# Varying a minibinder against a bacterial DUF4105 protein

The starting design was an 86-residue minibinder that laid its second and third helices against a bacterial DUF4105 domain-containing protein. Every structure and outcome here reflects a computational prediction of the interface, not a laboratory measurement.

Target sequence: MSKPYDGDEMVVNPLRSSDFLHTCAVIVTGDTGNPCGHALLHVGDSYYFHIAGRNNLPKFMSESGYMRYLKENGKREVRRWIVKVPNPEGAHQKLLELVIKKWPWYVLYNNCASFVEVVLEAGGSKAGMYLNCPSMEPFA

Starting binder: MLEEFLRELREKRRELRELRRAVGPGDPELERIHVDYLELILDEIEEAIEEYRRDPDPELEAMLERMFRMFEYIHNTLARWLARNR

Predicted structure:
Amino acid sequence: MSKPYDGDEMVVNPLRSSDFLHTCAVIVTGDTGNPCGHALLHVGDSYYFHIAGRNNLPKFMSESGYMRYLKENGKREVRRWIVKVPNPEGAHQKLLELVIKKWPWYVLYNNCASFVEVVLEAGGSKAGMYLNCPSMEPFA
Amino acid sequence: MLEEFLRELREKRRELRELRRAVGPGDPELERIHVDYLELILDEIEEAIEEYRRDPDPELEAMLERMFRMFEYIHNTLARWLARNR
Repeated sequence: MSKPYDGDEMVVNPLRSSDFLHTCAVIVTGDTGNPCGHALLHVGDSYYFHIAGRNNLPKFMSESGYMRYLKENGKREVRRWIVKVPNPEGAHQKLLELVIKKWPWYVLYNNCASFVEVVLEAGGSKAGMYLNCPSMEPFA
Repeated sequence: MLEEFLRELREKRRELRELRRAVGPGDPELERIHVDYLELILDEIEEAIEEYRRDPDPELEAMLERMFRMFEYIHNTLARWLARNR
């Protein structure tokens, strides 16, 4: 049984640094292991980037790939917001660095938000992913 | 830093045990799911502390600090809600 689609490994660089001028943080529904949701980075109005889980390098998806990902994994987009990236080159270089590294902390289930935030921080911005847990809103 | 992380982990595990007792077995599924998630966060913090013991990496240190803050956010929000609604 093949597993649901969760993106492609990045063997070529599909982006230019200026693509980060069009950046969104995205949260999709989680699962029982992570009720707060799963974080992705949408860049250049073209590609979504995320770490899909333990022992994974970052992966990317086209617009149609993202729709396929949502369908095959039974996920729904919860929210997205525009993030101003004052240093697009910084964000781009960090993304490329993370694509080729295997860090021990990528084995943690909660690493998806760390991936997004680290890239955006290198671009001079913050998404606030660590404190963005939509399922906690009824308790606020 | 290692000793501080270990002390904080022990403290958070105590806090979680208290919170779980406050959320009874018949409580709404959403409350229970978040208590279970808090335990997963602490289990992952423990794994990260074990890696930090082997290699005290500043980036891992920053990740541990963020994970503790995430625990605190969820725990404190739920605990305050229970105090208002129980």

On binder helix 2, His34 and Tyr37 sat against the target loop around Pro35, while Glu44 reached target Leu108 and Tyr109. Helix 3 ran past target Trp105, Tyr130 and Met136. Both helices met at target Phe139, which was surrounded by binder Leu30, Glu31, Thr77, Leu78 and Trp81.

Each trial mutated the current lead, the best design up to that point, and was compared with it.

## Trial 1: E44D and T77K

With E44D and T77K, predicted binding was essentially unchanged, and neither was kept. The shorter Asp44 added a hydrogen bond to the backbone of target Asn110, while binder position 77 traded target Phe139 for Ala140. A gain and a loss may have cancelled.

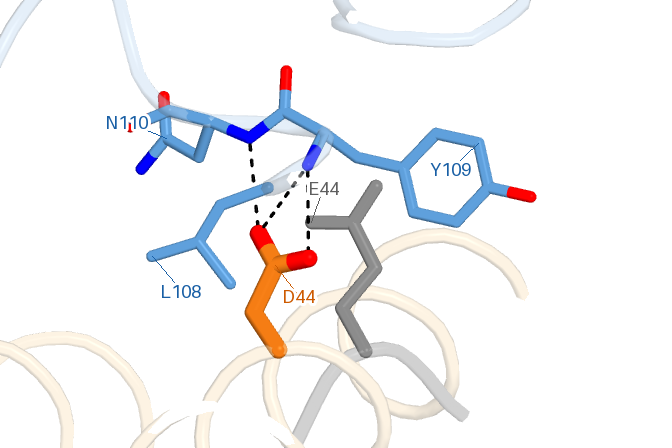
E44D beside target Leu108, Tyr109 and Asn110, with the old side chain gray, the new one orange and target residues blue. These views use one predicted model apiece and draw its polar contacts as dashes; a bond that most other predictions lack is treated as absent in the text.

## Trial 2: L78M and W81I

Combining L78M with W81I sharply reduced predicted binding. Both original side chains had rested against target Phe139, and the variant could not be placed reliably. That ring probably needs close hydrophobic cover, though either mutation could be responsible.

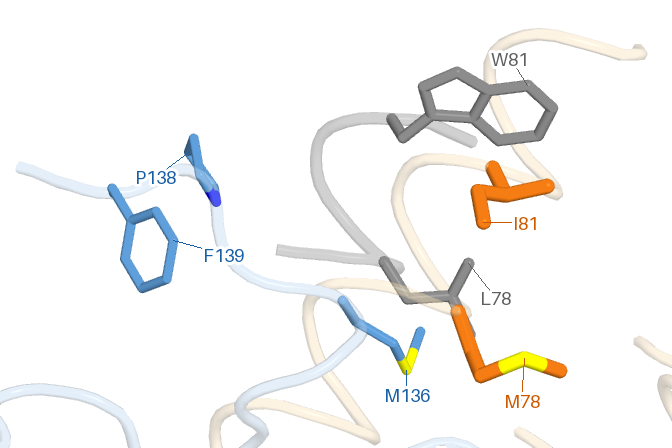
L78M and W81I near target Met136, Pro138 and Phe139.

## Trial 3: L30W

L30W was predicted to impair binding. Leucine had touched target Pro138 and Phe139; tryptophan kept Phe139 but exchanged Pro138 for Ser135. The bulky ring seemed a poorer fit here.

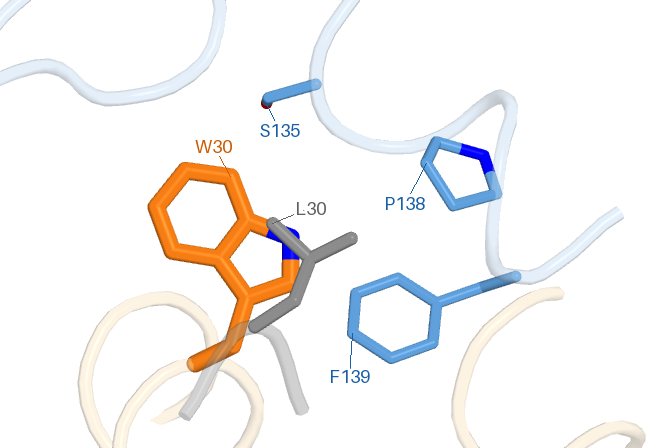
L30W with target Ser135, Pro138 and Phe139.

## Trial 4: E47M and M70G

The modelled interface improved with E47M and M70G, and this variant became the current lead. Binder position 47 gave up a salt bridge to target Arg54 and only grazed Val107 and Leu108. Position 70 had little target contact before or after. These contacts do not explain the gain.

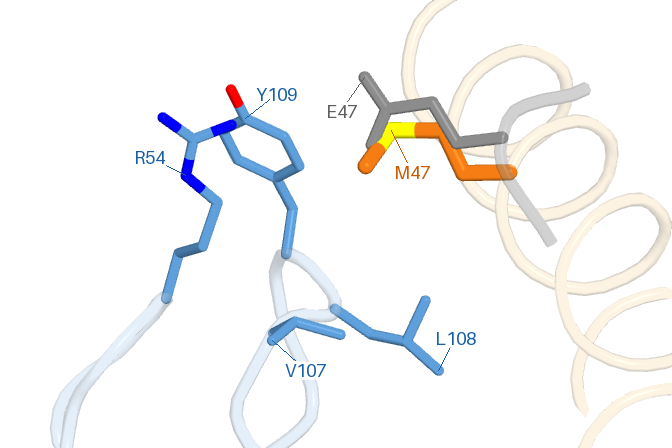
E47M among target Arg54, Val107, Leu108 and Tyr109.

## Trial 5: Y37D and L40A

Predicted binding was greatly reduced by Y37D and L40A, and no dependable pose emerged. Binder Tyr37 had hydrogen-bonded to target Asn34 and Asn110 while lying against Pro35 and Cys36, a span probably beyond aspartate. Shortening binder Leu40, which had touched target Gly33, may have contributed.

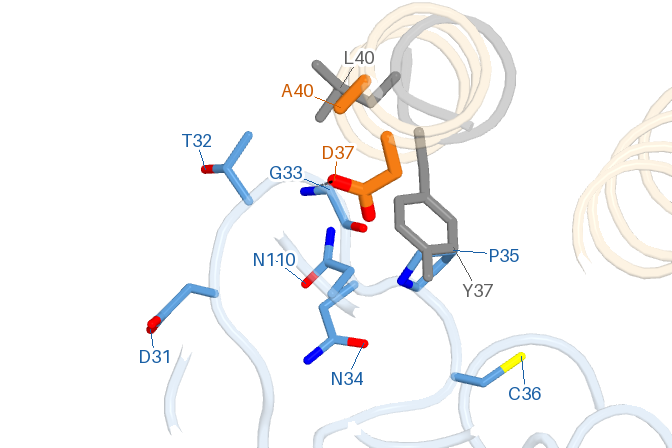
Y37D and L40A beside target Asn110 and the stretch from Asp31 to Cys36.

## Trial 6: E59W and R66T

Under E59W and R66T, the modelled interface deteriorated. In the current lead, Glu59 and Arg66 formed salt bridges with target Lys94 and Glu121, respectively. Trp59 instead met target Leu98, Trp103 and Val118, and Thr66 hydrogen-bonded to target Ser114. The new contacts apparently could not make up for those lost.

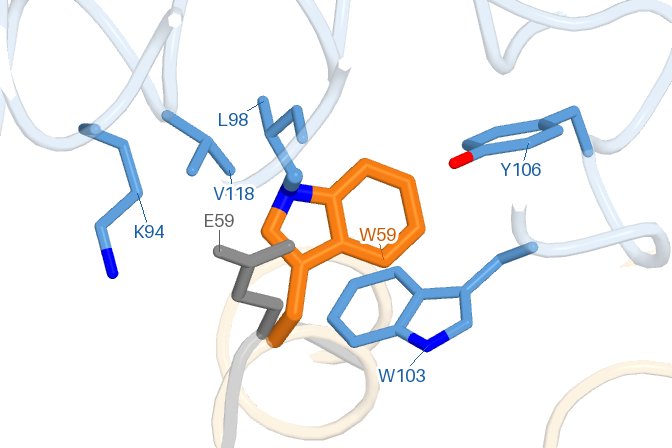
E59W with target Lys94, Leu98, Trp103 and Val118, the old binder overlaid on the new pose.

## Trial 7: H34F

H34F alone reduced predicted binding. Phenylalanine kept histidine's contacts with target Pro35, Ser135 and Met136 and even reached Phe139, but it could not hydrogen-bond to Ser135. That bond likely mattered, although binder Glu31 also lost touch with target Phe139.

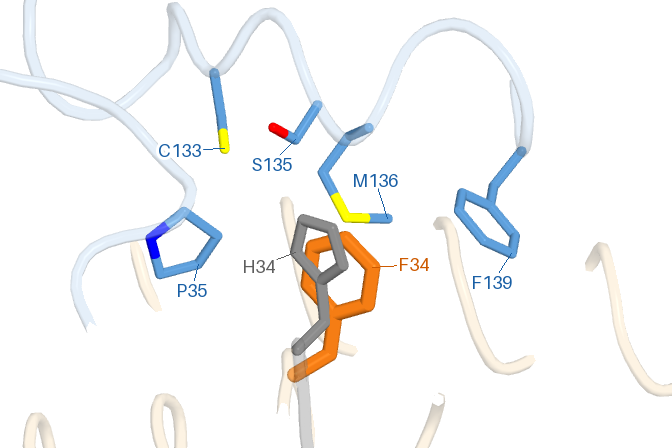
H34F amid target Pro35, Ser135, Met136 and Phe139.

## Trial 8: H34F and Y37F

Pairing H34F with Y37F was also predicted to impair binding. Phe37 still lay along target Asn34, Pro35 and Cys36, but lacked the hydroxyl to bond with Asn34 and Asn110. Since H34F was unfavorable by itself, the hydroxyl's own value remained uncertain.

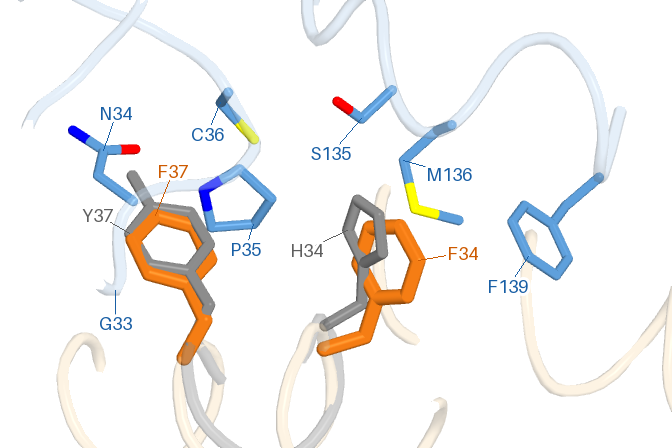
Y37F and H34F with target Asn34, Pro35, Cys36, Ser135 and Met136.

## Trial 9: I33V and A48S

I33V and A48S left predicted binding about the same and were not carried forward. Valine touched target Pro35 as isoleucine had, and serine, like alanine, merely brushed target Leu108.

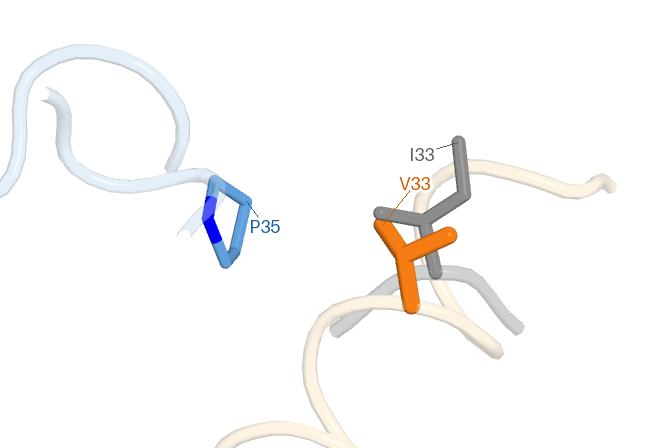
I33V next to target Pro35.

## Trial 10: L30V and Y37R

The modelled interface deteriorated severely with L30V and Y37R, leaving the binder's placement uncertain. Flexible, charged arginine was probably a poor substitute for tyrosine's flat ring against target Pro35. Valine may also have loosened binder position 30's contact with target Phe139.

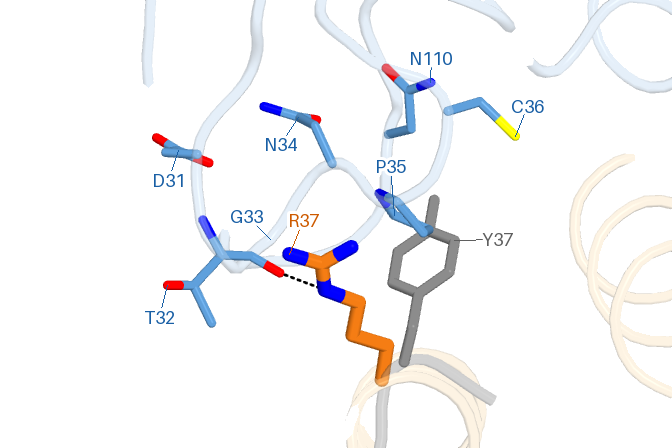
Y37R near target Asn34, Pro35, Cys36 and Asn110.

## Trial 11: L60I and R66Y

Together, L60I and R66Y reduced predicted binding. Binder position 60 made no consistent target contact in either form. Tyr66 offered target Glu121 a hydrogen bond in place of arginine's salt bridge and lost contact with Glu117, making the missing charge a plausible cause.

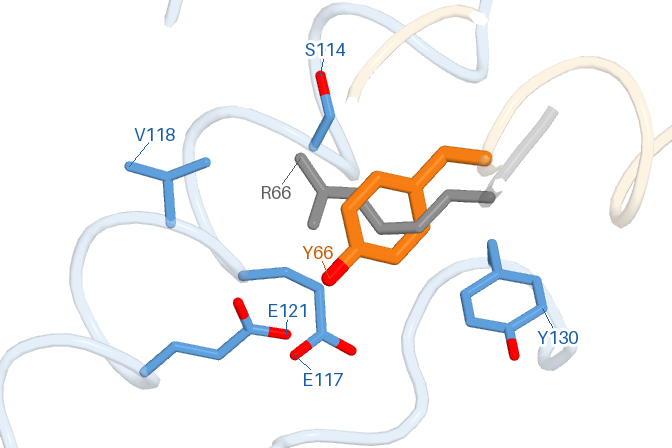
R66Y with target Glu117, Glu121 and Tyr130.

## Trial 12: E31I

E31I was predicted to improve binding and joined the current lead. Both side chains touched target Phe139, but nonpolar isoleucine likely suited the aromatic ring better than a carboxylate did. Binder Leu78 also gained contact with target Met136.

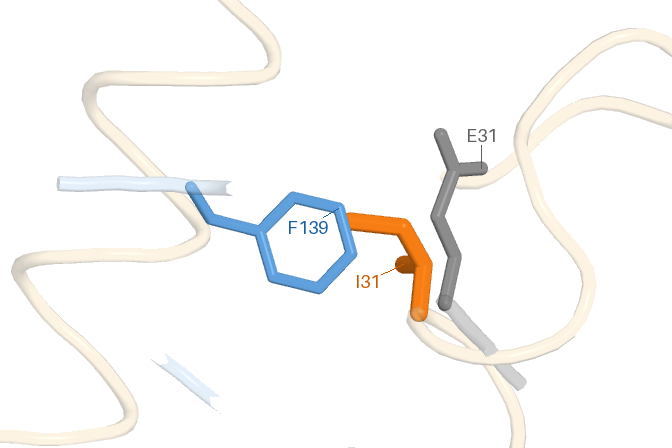
E31I beside target Phe139.

## Trial 13: M63I and I74R

M63I with I74R strongly reduced predicted binding. Binder position 63 kept target Trp105 but lost Ser114. Arg74 stayed against target Met136 and added a hydrogen bond to the backbone of Tyr130. These modest shifts hardly explain so large a drop, though a charge beside hydrophobic Met136 may have been costly.

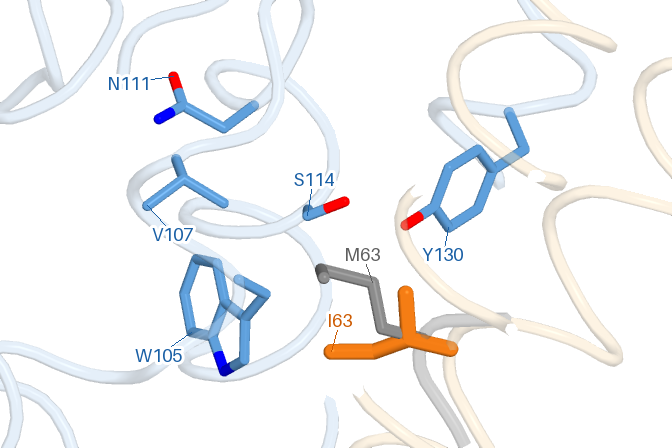
M63I among target Trp105, Val107, Ser114 and Tyr130.

## Trial 14: I31L and E44D

Predicted binding was improved by I31L and E44D, and both were kept. Leu31 remained on target Phe139. Asp44 hydrogen-bonded to the backbones of target Tyr109 and Asn110, where glutamate had bonded only to Tyr109, and binder Met47 settled against target Leu108 and Tyr109. A closer fit to this loop may have helped, but E44D had brought no net gain alongside T77K, and neither mutation was tested alone.

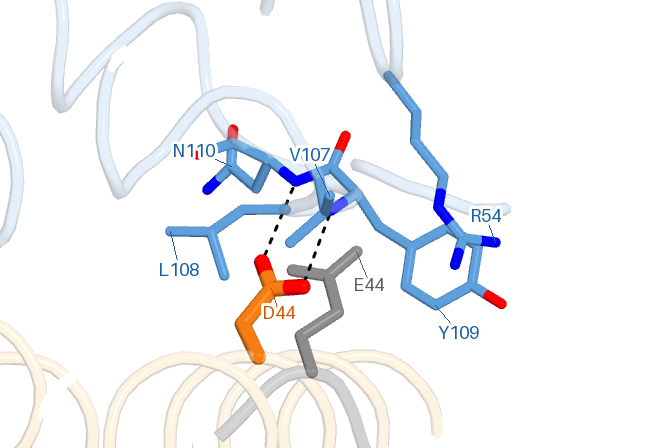
E44D with target Arg54, Leu108, Tyr109 and Asn110.

## Trial 15: E59G

After E59G, predicted binding was effectively unchanged, so the current lead retained Glu59. Glycine gave up both the salt bridge to target Lys94 and the contact with Trp105, suggesting that these contributed little.

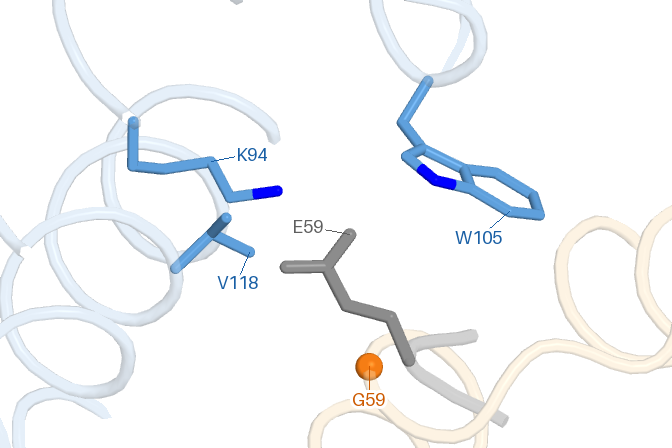
E59G near target Lys94, Trp105 and Val118.

## Trial 16: H34R and R66E

H34R and R66E were predicted to impair binding severely, and the variant had no convincing docked position. Arginine may have been too long for histidine's place between target Pro35 and Ser135. Glu66 would also have put a negative charge beside acidic target Glu117 and Glu121.

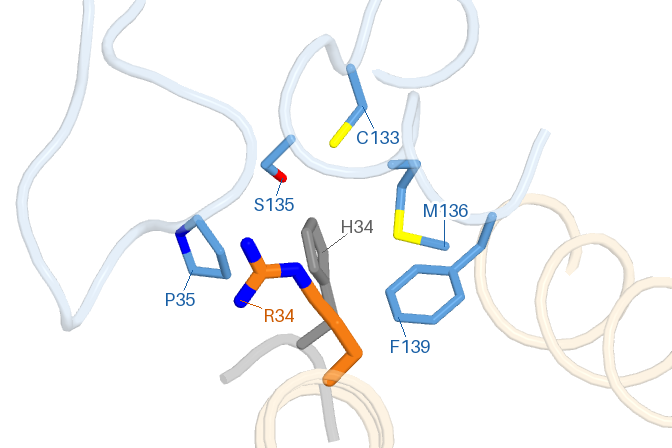
H34R amid target Pro35, Cys133, Ser135 and Met136.

## Trial 17: L31Q and R66H

The modelled interface deteriorated with L31Q and R66H. Gln31 still touched target Phe139, but with a polar side chain, and His66 replaced the salt bridge to target Glu121 with a hydrogen bond. Either change could account for the decline.

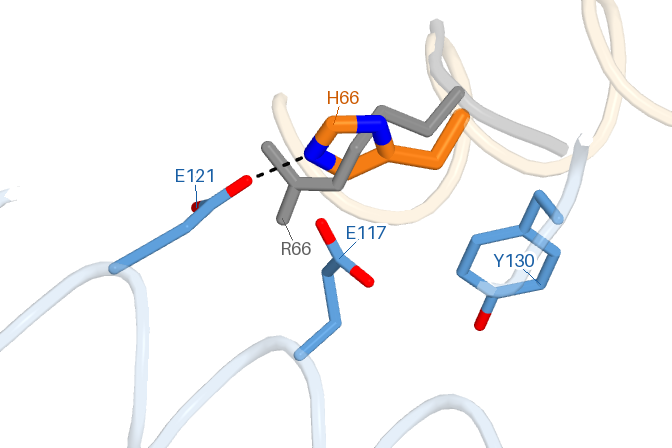
R66H beside target Glu117, Glu121 and Tyr130.

## Trial 18: L31N and Y37N

L31N plus Y37N reduced predicted binding drastically, with no trustworthy pose to inspect. Small, polar asparagines presumably could replace neither leucine against target Phe139 nor tyrosine between target Asn34 and Asn110.

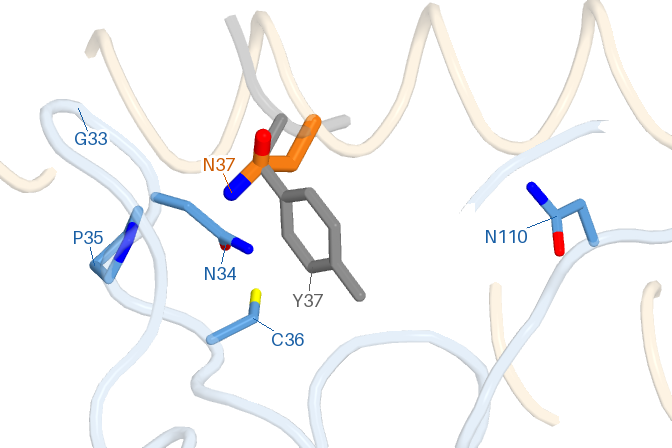
Y37N with target Asn34, Pro35, Cys36 and Asn110.

## The final design

The best design came from trial 14 and carried E31L, E44D, E47M and M70G relative to the start. Its predicted binding was greatly improved over the starting design's, and its interface was modelled with confidence.

Final binder: MLEEFLRELREKRRELRELRRAVGPGDPELLRIHVDYLELILDDIEMAIEEYRRDPDPELEAMLERMFRGFEYIHNTLARWLARNR

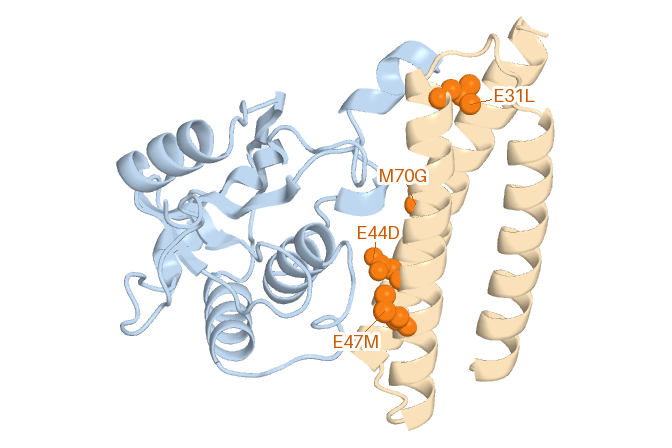
The final complex, with the target pale blue, the binder pale orange and side chains that differ from the start as orange spheres.

## What this target wants from a binder

The predictions favor hydrophobic cover around target Phe139 and Met136: leucine or isoleucine at binder position 31, supported by Leu30, Ile74, Leu78 and Trp81. At the target's Pro35 loop they favor rings that also hydrogen-bond, with binder His34 reaching target Ser135 and binder Tyr37 linking target Asn34 and Asn110.

Further along, the preferred design sets Asp44 against the backbone of target Tyr109 and Asn110, Met47 against target Leu108, Met63 against target Trp105, and a positive Arg66 opposite target Glu121. Binder positions 33, 48 and 59 appear more forgiving.

Single mutations argue against tryptophan at binder position 30, glutamate at 31 and phenylalanine at 34. With less certainty, because the mutations came in pairs, the predictions also disfavor removing the ring at 37 or 81, placing a charge at 74, and neutralizing or reversing the charge at 66.